# DUF538 family protein: what does it ask of a minibinder?

The target is a DUF538 family protein from Brassicaceae.

Target sequence: MNKVGSYWLGQKANKEFNSVGDDFNSMSSSIEGGTKWLVNKLKGKMQKPLPELLKEFGLPVGIFPQDATNYEFNEETGKLTVFIPEACEVGYRDSSVMRFSTTVSGYLEKGKLAEVEGLKTKVMIWVKVSCISADASKVYFTAGMKKSRSRDAYEVIRPGVAVDKF

Starting minibinder: PFEKYGLNVDMLKDGTKEIYEKSPEKLPEILYNFFKFWGDGPTDKERREMVDYAAKELKKYFENQ

Co-folded model of the target and the binder:
């Protein structure tokens, strides 16, 4: 329930956007020099949506559940950590199922999320997913074995259905 | 063995533990179906060989716990 916390910050940002946006931009040089801590704090709230980050790295945008809106990304190491409110499952257009922990992590690079933790898929049994990679037409999941699937099945963002445990 | 298909038996441990404990005789069929429906590239003969290998490695793992 983020409404109370976000309304406070949204109110301030809204006032700045409507009348102080140009003034804020003219103050940007001083922000870079004297107020870096404030910019870093706001960066966590103003970062691009996860689907746009995935698209930038060439991955299907619909891999993660709709509720996976909070993440940390270290641009120097490539470490991506995605926070999900509760453990959940997503069913995709190709009938595959992914189960997500409340924290899913990996190393993001062009076309790949490597060393994945917190993700399982089920084909007869639940198997940990260790890598997701993609090209223009296919997405590849490494879960005990490597499997190619149509990229299109993972391009639509879908809601997660809560599960008791990961 | 079978690394060209990306086989990683460690990733199968959690999902097969209960099967091994309660009904180990069913494990080969379940592994075969997993390799059939999940794996790209292996022939049916290769899948059966992969089942033999994976079941043996899982047995070693669970019996040494």
């Amino acid at each position: 329930m983020n409404k109370v916390g976000s309304y406070w910050l949204g109110q301030k940002a809204n006032k700045e956007f409507n009348s102080v946006g140009d003034d804020f931009n003219s103050m940007s040089s001083s922000i870079e020099g004297g107020t870096k801590w404030l910019v870093n704090k706001l960066k966590g709230k103003m970062q691009k949506p996860l689907p746009e980050l995935l698209k930038e790295f060439g991955l299907p945008v619909g891999i993660f559940p709709q509720d996976a809106t909070n993440y940390e990304f270290n641009e120097e190491t490539g470490k991506l950590t995605v926070f999900i409110p509760e453990a959940c499952e997503v069913g995709y257009r190709d009938s595959s199922v992914m189960r997500f922990s409340t924290t899913v992590s990996g190393y993001l690079e062009k076309g790949k999320l490597a060393e994945v933790e917190g993700l399982k898929t089920k084909v007869m049994i639940w198997v940990k997913v260790s890598c997701i990679s993609a090209d223009a037409s296919k997405v590849y999941f490494t879960a005990g074995m490597k499997k190619s699937r149509s990229r299109d099945a993972y391009e639509v963002i879908r809601p997660g259905v809560a599960v008791d445990k990961f | 063995p079978f690394e060209k298909y990306g086989l990683n038996v460690d990733m199968l441990k959690d999902g097969t533990k209960e099967i091994y404990e309660k009904s180990p005789e069913k494990l080969p069929e379940i592994l075969y179906n997993f390799f059939k429906f999940w794996g790209d590239g292996p022939t049916d003969k290769e899948r059966r060989e992969m089942v033999d290998y994976a079941a043996k490695e899982l047995k070693k793992y669970f019996e040494n716990q």

Every structure here is a computed model, and every effect on binding is a model's estimate from the predicted interface, not a laboratory measurement.

## 1. T16W

What happens when Thr16, a small polar residue on the binder's first helix, becomes tryptophan in the swap T16W? The swap is predicted to diminish binding, so the starting sequence remains the working design. Thr16 packs against the target's Ile125, a loop residue. The model cannot place the variant with confidence, so its new contacts can't be read. A likely reason is size: tryptophan is far bulkier than threonine and may not fit where the smaller side chain did.

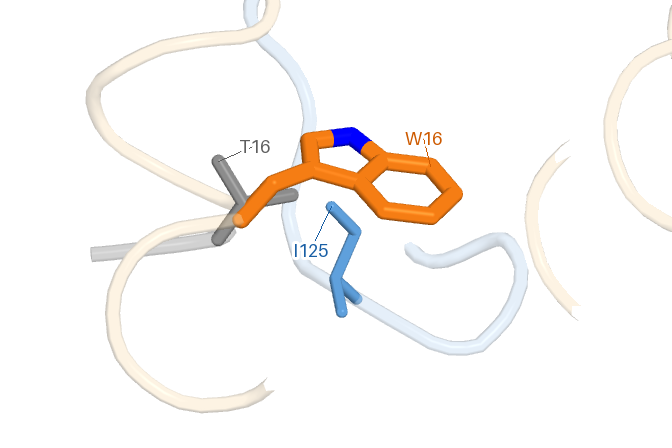
T16W on the binder, with the old side chain in gray, the new one in orange and the target's Ile125 in blue. Dashes in these pictures mark polar contacts in a single prediction; only those that persist from model to model count as bonds in the text.

## 2. N8D

Asn8 sits in a loop near the start of the binder. Does it matter if N8D replaces its neutral amide with a negatively charged acid of similar size? Hardly: predicted affinity stays about level, and the swap is not carried forward. Neither the old asparagine nor the new aspartate makes a lasting contact with the target. With so little touching at this position, a small change in outcome is perhaps what one should expect.

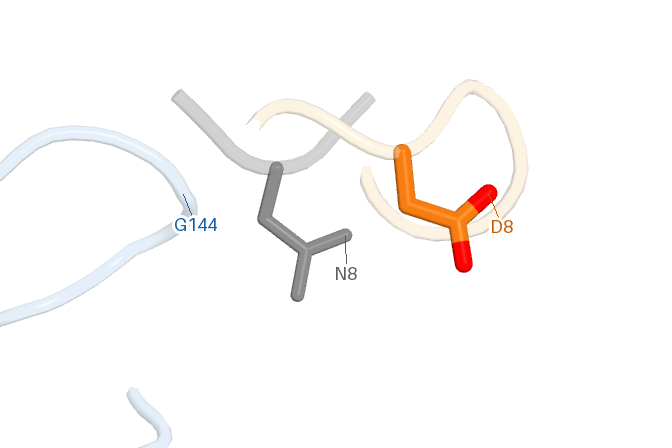
N8D on the binder, shown near the target's Gly144.

## 3. N8K and F34S

Now two swaps arrive together: N8K puts a positive charge in that same loop, and F34S trims a large aromatic side chain on helix 2 down to a small polar one. How does the pair fare? This design scores below the working design, which stays unchanged. Asn8 has no steady partner to lose, but Phe34 packs on the target's Val123, Ile125 and Val127. The variant's pose is too uncertain to show what replaces those contacts. Losing phenylalanine's apolar surface may well contribute, though the pair can't tell us how much belongs to each swap.

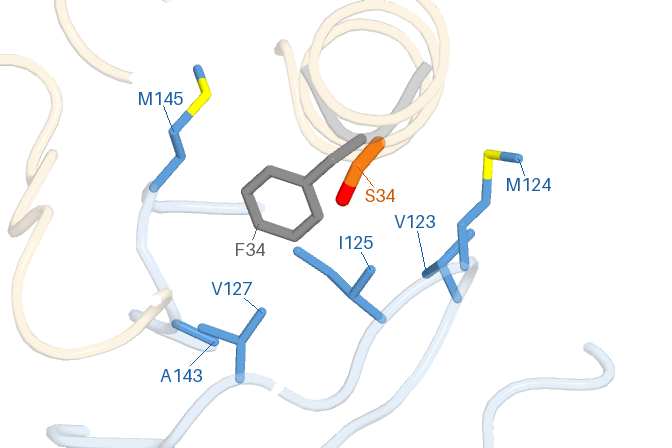
F34S on the binder, with the target's Val123, Met124, Ile125, Val127, Ala143 and Met145.

## 4. Y5H

Can histidine stand in for tyrosine at position 5, in the binder's first loop? With Y5H, the prediction is essentially unmoved, and the working design keeps its tyrosine. Tyr5 packs on the target's Met145, whereas His5 makes only slight contact with Met145 and neighboring Gly144. Histidine is also aromatic, though smaller and more polar, so the looser contact is understandable. Why that loosening leaves the estimate unchanged, the contacts do not say.

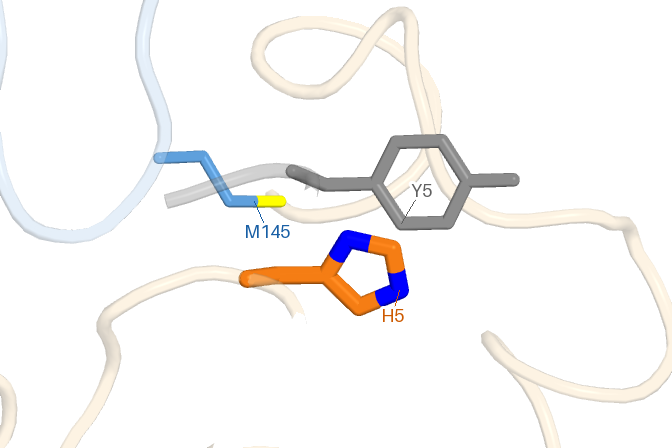
Y5H on the binder, beside the target's Met145.

## 5. L7T and F35M

Consider another pair: L7T exchanges a greasy loop residue for a small, partly polar one, while F35M replaces an aromatic ring on helix 2 with a flexible thioether chain. What does the model make of them? It forecasts a loss, and both swaps are dropped. Leu7 and Phe35 each pack on the target's Met145, so the pair alters two apolar contacts with one residue. No dependable pose shows what the new side chains do. Reduced apolar surface at position 7 is one plausible cause, but the two effects remain tangled.

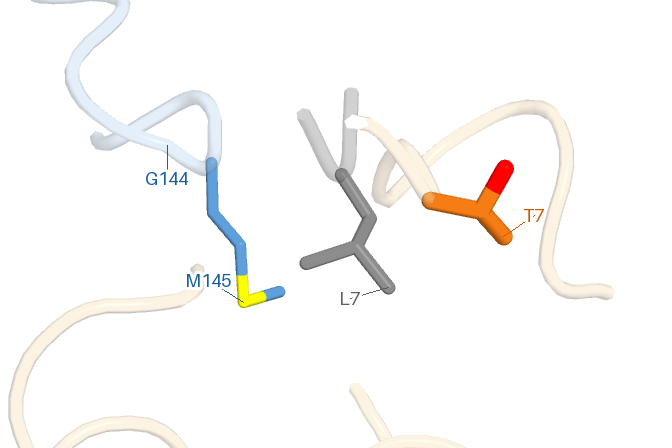
L7T on the binder, with the variant laid onto the earlier design's pose, near the target's Gly144 and Met145.

## 6. M50L

Met50 lies on the binder's third helix. What if M50L swaps it for leucine, also apolar but branched and more compact? Predicted affinity increases, and Leu50 joins the working design. The methionine makes only glancing contact with the target's Met145; the leucine packs against it. Both side chains are apolar, so the gain may come from leucine's shape giving a firmer contact.

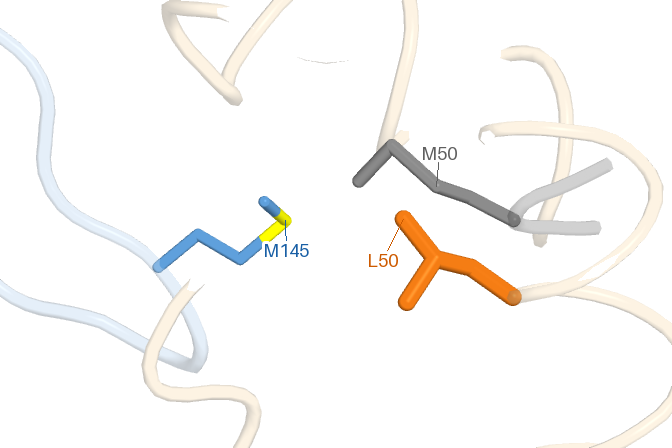
M50L on the binder, facing the target's Met145.

## 7. F37D

On helix 2, F37D replaces a large aromatic ring with a short, negatively charged side chain. Would the target accept that? The model predicts a large loss, and Phe37 stays. In the working design this phenylalanine only lightly touches the target's Val123 and Lys147. An acid near a lysine might look attractive, so charge alone doesn't account for the result. Perhaps aspartate is too short and polar to replace the ring's apolar contact, but the variant's placement is too doubtful to confirm it.

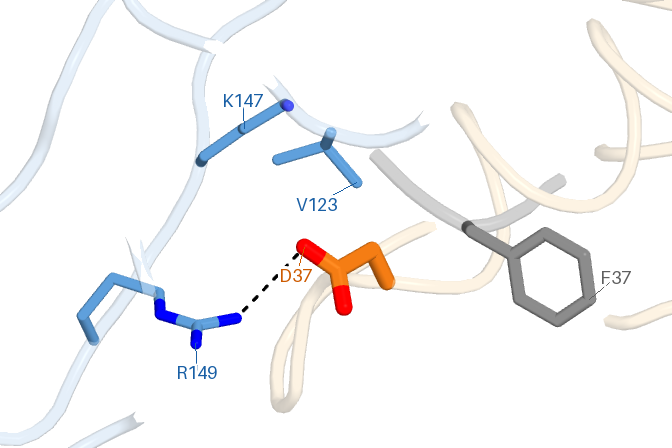
F37D on the binder, with the target's Val123, Lys147 and Arg149.

## 8. L7F and D14S

Two swaps again: L7F brings an aromatic ring to the first loop, and D14S removes a negative charge from helix 1. Do they help together? They score far below the working design, and neither is kept. Leu7 just grazes the target's Gly144 and Met145, while Asp14 forms salt bridges with Lys120 and Lys128. Serine has no charge with which to keep those bridges, a reasonable suspect for part of the loss. Still, the new pose isn't reliable, and nothing here separates D14S from L7F.

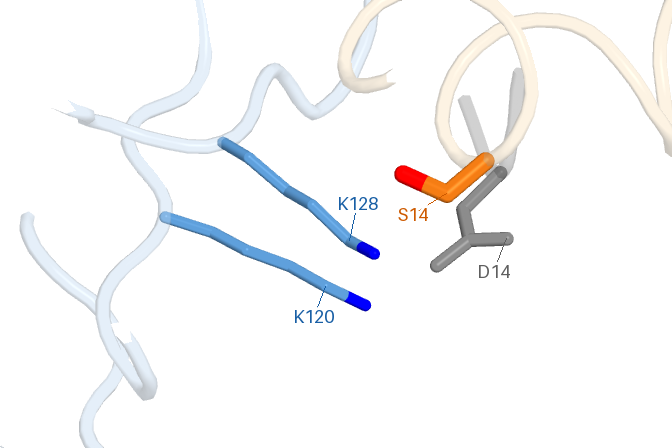
D14S on the binder, with the variant laid onto the earlier design's pose, near the target's Lys120 and Lys128.

## 9. D14L

What if position 14 changes alone, with D14L putting an apolar side chain where the acid was? The swap is predicted to weaken binding, and Asp14 remains. This time there is no partner swap to share the blame. Asp14's salt bridges reach the target's Lys120 and Lys128, and leucine, being uncharged, cannot form them. That probably explains the decline, although the model offers no firm view of how Leu14 sits.

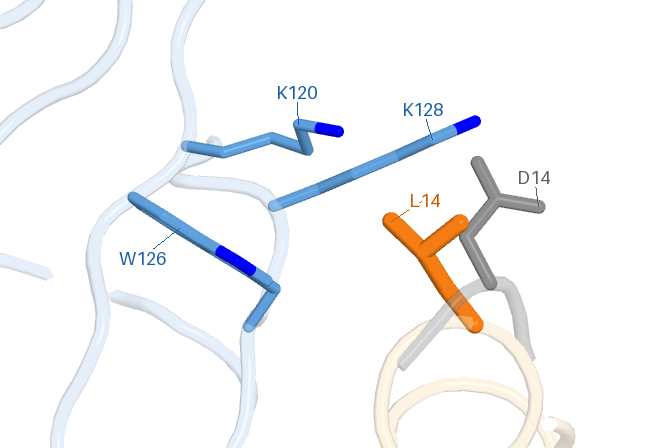
D14L on the binder, with the target's Lys120, Trp126 and Lys128.

## 10. M11L

Met11 and leucine are both apolar and similar in size. So is M11L, on helix 1, a harmless exchange? Not according to the model: predicted affinity decreases, and methionine is retained. Met11 packs on the target's Lys128 and Gly144, and its backbone hydrogen-bonds with the backbone of Lys128. The variant's contacts can't be read with any assurance. Since greasiness is largely preserved, the difference may lie in shape, methionine being long and unbranched where leucine is branched.

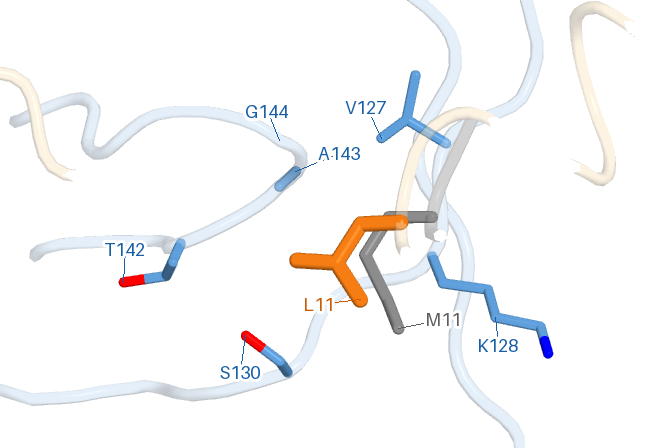
M11L on the binder, with the target's Val127, Lys128, Ser130, Thr142, Ala143 and Gly144.

## 11. N33E

Asn33 on helix 2 is polar but uncharged. How does the interface take to N33E, which makes the side chain longer and negative? The design falls below the working design, so asparagine stays. Asn33 packs on the target's Met124, an apolar loop residue. A charged group beside methionine gains little and may be costly to bury, which would fit the predicted loss. Where Glu33 actually goes is left unsettled.

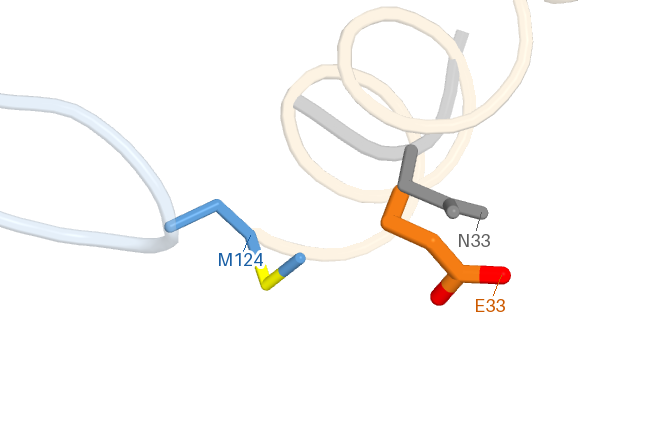
N33E on the binder, next to the target's Met124.

## 12. F34I

If position 34 needs a greasy side chain, will any greasy side chain do? F34I tests the idea on helix 2 with isoleucine, apolar but not aromatic. The model's answer is a steep predicted loss, and Phe34 stays put. The phenylalanine packs on the target's Val123 and Val127. Isoleucine is also apolar, so greasiness by itself seems not to be enough; the larger, flat aromatic ring may be what matters. The variant's own pose is too uncertain to test that reading.

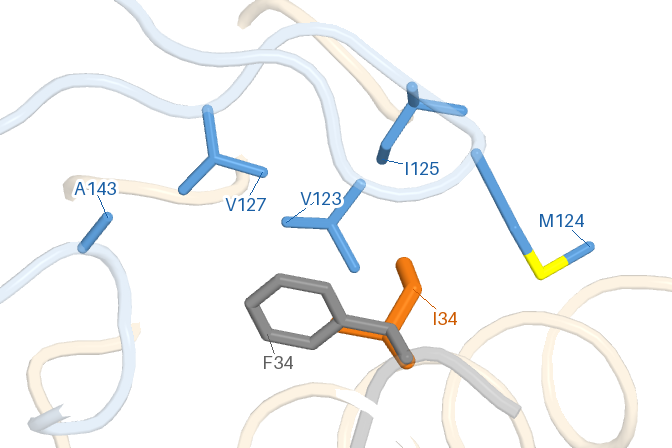
F34I on the binder, with the target's Val123, Met124, Ile125, Val127 and Ala143.

## 13. L7Y and W38N

Here L7Y places a tyrosine in the first loop, while W38N replaces a very large aromatic residue on helix 2 with a small polar one. What comes of such a drastic pair? A large predicted gain, and both swaps enter the working design.

Trp38 packs on the target's Thr121, Val123, Phe141, Ala143, Met145 and Lys147, and its side chain hydrogen-bonds to the backbone of Ala143 and Met145. Asn38 keeps only the hydrogen bond to Ala143's backbone. Meanwhile position 7 goes from a light touch to packing on Gly144 and Met145.

Elsewhere, Met11 gains contact with Ala143, Thr16 with Ile125 and Phe34 with Met124. Against that, Asn8 loses a backbone hydrogen bond with Gly144, Leu12 its packing on Val127, and Asp14 its salt bridge with Lys128. The small, polar asparagine may let the rest of the interface resettle, but the swaps came together, so neither can claim the gain.

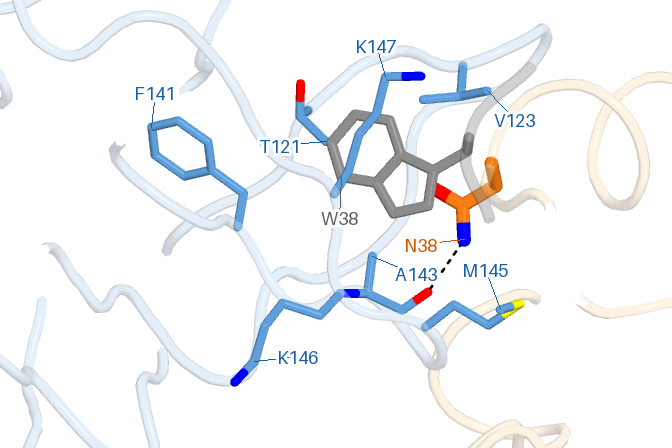
W38N on the binder, with the target's Thr121, Val123, Phe141, Ala143, Met145, Lys146 and Lys147.

## 14. M11A

Back to helix 1: how much of Met11's side chain is needed? M11A cuts it to a single methyl group. Predicted affinity drops sharply, and the methionine is kept. Met11 now packs on the target's Ala143 and Gly144, and still shares a backbone hydrogen bond with Lys128. Alanine could in principle keep the backbone bond but has little side chain left for packing, a likely source of the loss. The variant itself is not placed clearly enough to check.

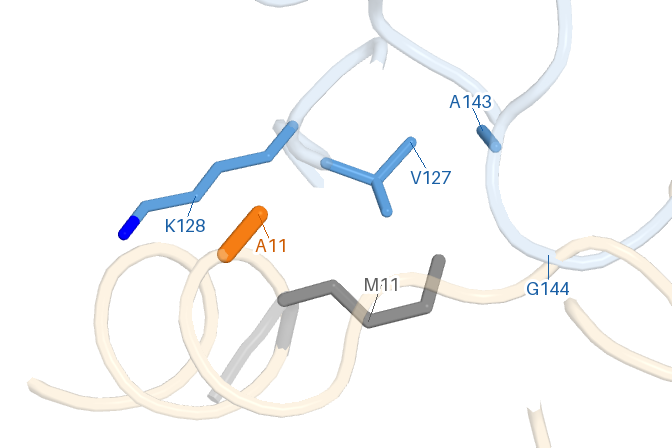
M11A on the binder, with the variant laid onto the earlier design's pose, near the target's Val127, Lys128, Ala143 and Gly144.

## 15. Y5W and Y7F

Both tyrosines of the first loop change at once: Y5W enlarges one ring, and Y7F strips the hydroxyl from the other. Does the loop tolerate it? The forecast is a heavy loss, and both tyrosines remain. Tyr5 packs on the target's Met145 and forms a backbone hydrogen bond with it, while Tyr7 packs on Gly144 and Met145. Every new side chain is still aromatic, so aromaticity alone is evidently not sufficient. Tryptophan's bulk or the missing hydroxyl could be at fault, but the pair doesn't reveal which, and no convincing pose helps.

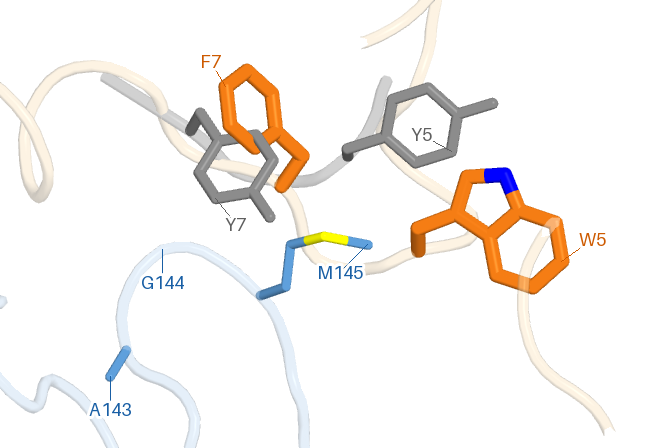
Y7F and Y5W on the binder, around the target's Ala143, Gly144 and Met145.

## 16. F37E

Position 37 on helix 2 returns with F37E, which trades the aromatic ring for a long, negatively charged side chain. Is an acid acceptable here? This one is predicted to boost binding, and Glu37 becomes part of the working design. Phe37 contributes a hydrogen bond from its own backbone to Lys147; Glu37 instead packs on Val123, while Thr16 gives up its packing on Ile125.

Why would glutamate succeed where aspartate failed? Glutamate is longer, so its carbon chain may reach Val123 while the charged end stays exposed. The comparison is not clean, though, because positions 7 and 38 also changed between the two tests.

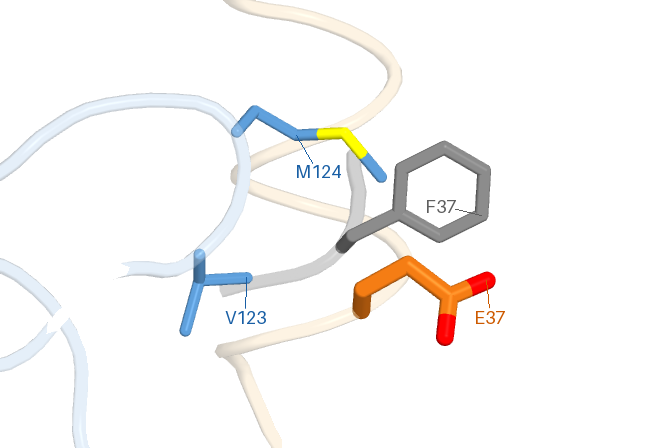
F37E on the binder, with the target's Val123 and Met124.

## 17. L50I

Leucine and isoleucine contain the same atoms, arranged differently. Can L50I, on helix 3, make much difference? The model says yes: the design scores far below the working design, and Leu50 stays. The contacts offer no explanation. Leu50 no longer holds a steady contact with the target in this version of the interface, and Ile50's position is unclear. The different branching might disturb the binder's own packing, but that is only a guess.

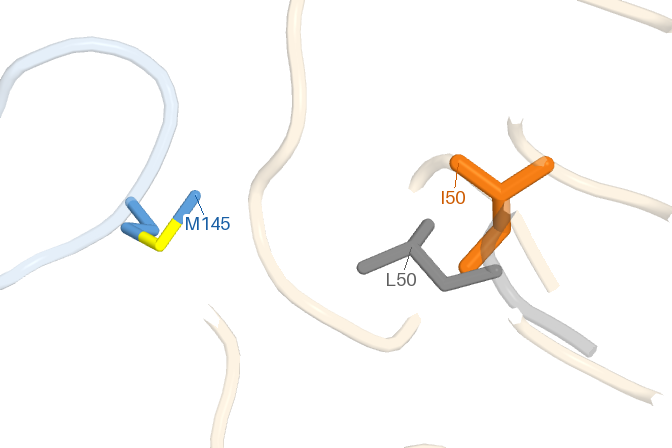
L50I on the binder, near the target's Met145.

## 18. F34Q

Could a side chain that hydrogen-bonds do the work of Phe34's ring? F34Q puts a polar amide there, on helix 2. It brings a large predicted loss, and phenylalanine stays. Here the new contacts can be read. Phe34 packs on the target's Val123, Ile125 and Val127; Gln34 packs on Met124 and Ile125, and its side chain hydrogen-bonds to the backbone of both. Glu37 also gains packing on Lys147, but Asn38 loses its hydrogen bond to Ala143's backbone. The new polar bonds apparently do not repay the apolar contact lost at Val123 and Val127.

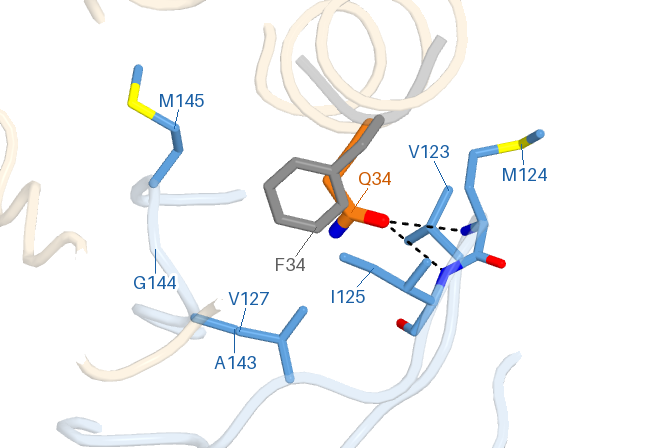
F34Q on the binder, with the target's Val123, Met124, Ile125, Val127, Ala143, Gly144 and Met145.

## The design that stands at the end

The overall best is the working design after F37E. It carries L7Y, F37E, W38N and M50L, and scores far above the starting sequence.

Final minibinder: PFEKYGYNVDMLKDGTKEIYEKSPEKLPEILYNFFKENGDGPTDKERRELVDYAAKELKKYFENQ

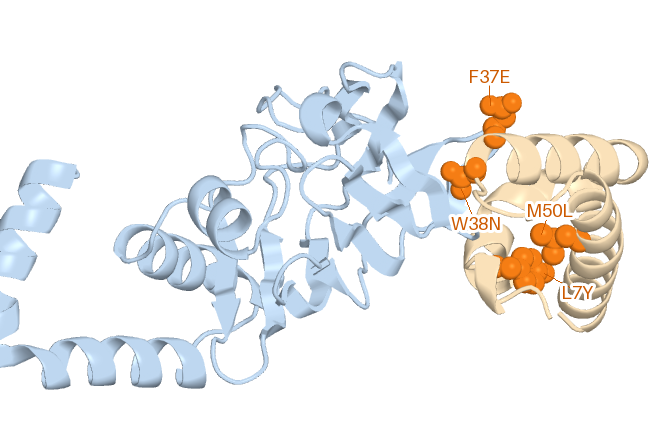
The whole final complex, with the target in pale blue, the binder in pale orange and the side chains that differ from the start as orange spheres.

## What does this target want from a binder?

The predictions favor a binder that covers an apolar patch, Val123 to Val127 together with Ala143 to Met145, using side chains of particular shapes. Phe34 is the clearest case: serine (tested alongside N8K), isoleucine and glutamine all fall short, so this position wants a large aromatic ring. Met11 wants its long, flexible chain, since both leucine and alanine lose. Asn33, beside Met124, is better left neutral than made into glutamate.

In the first loop, tyrosines at positions 5 and 7 suit Met145. Histidine at 5 is roughly neutral, while the loss from Y5W with Y7F can't be assigned to either swap. At position 38, a small polar asparagine that bonds to Ala143's backbone works well alongside Tyr7, though their separate contributions are unknown. Position 37 favors glutamate in the final setting; aspartate failed in an earlier one. Leucine is preferred at position 50 over methionine and isoleucine, for reasons the final contacts don't show.

Asp14 is worth keeping near Lys120 and Lys128, since leucine there was predicted to be worse, but that test came before the interface shifted, and the salt bridges are not among the final model's steady contacts. What should be avoided? The predictions speak against tryptophan at position 16, a shortened side chain at position 11, and any trade of Phe34's ring for polarity.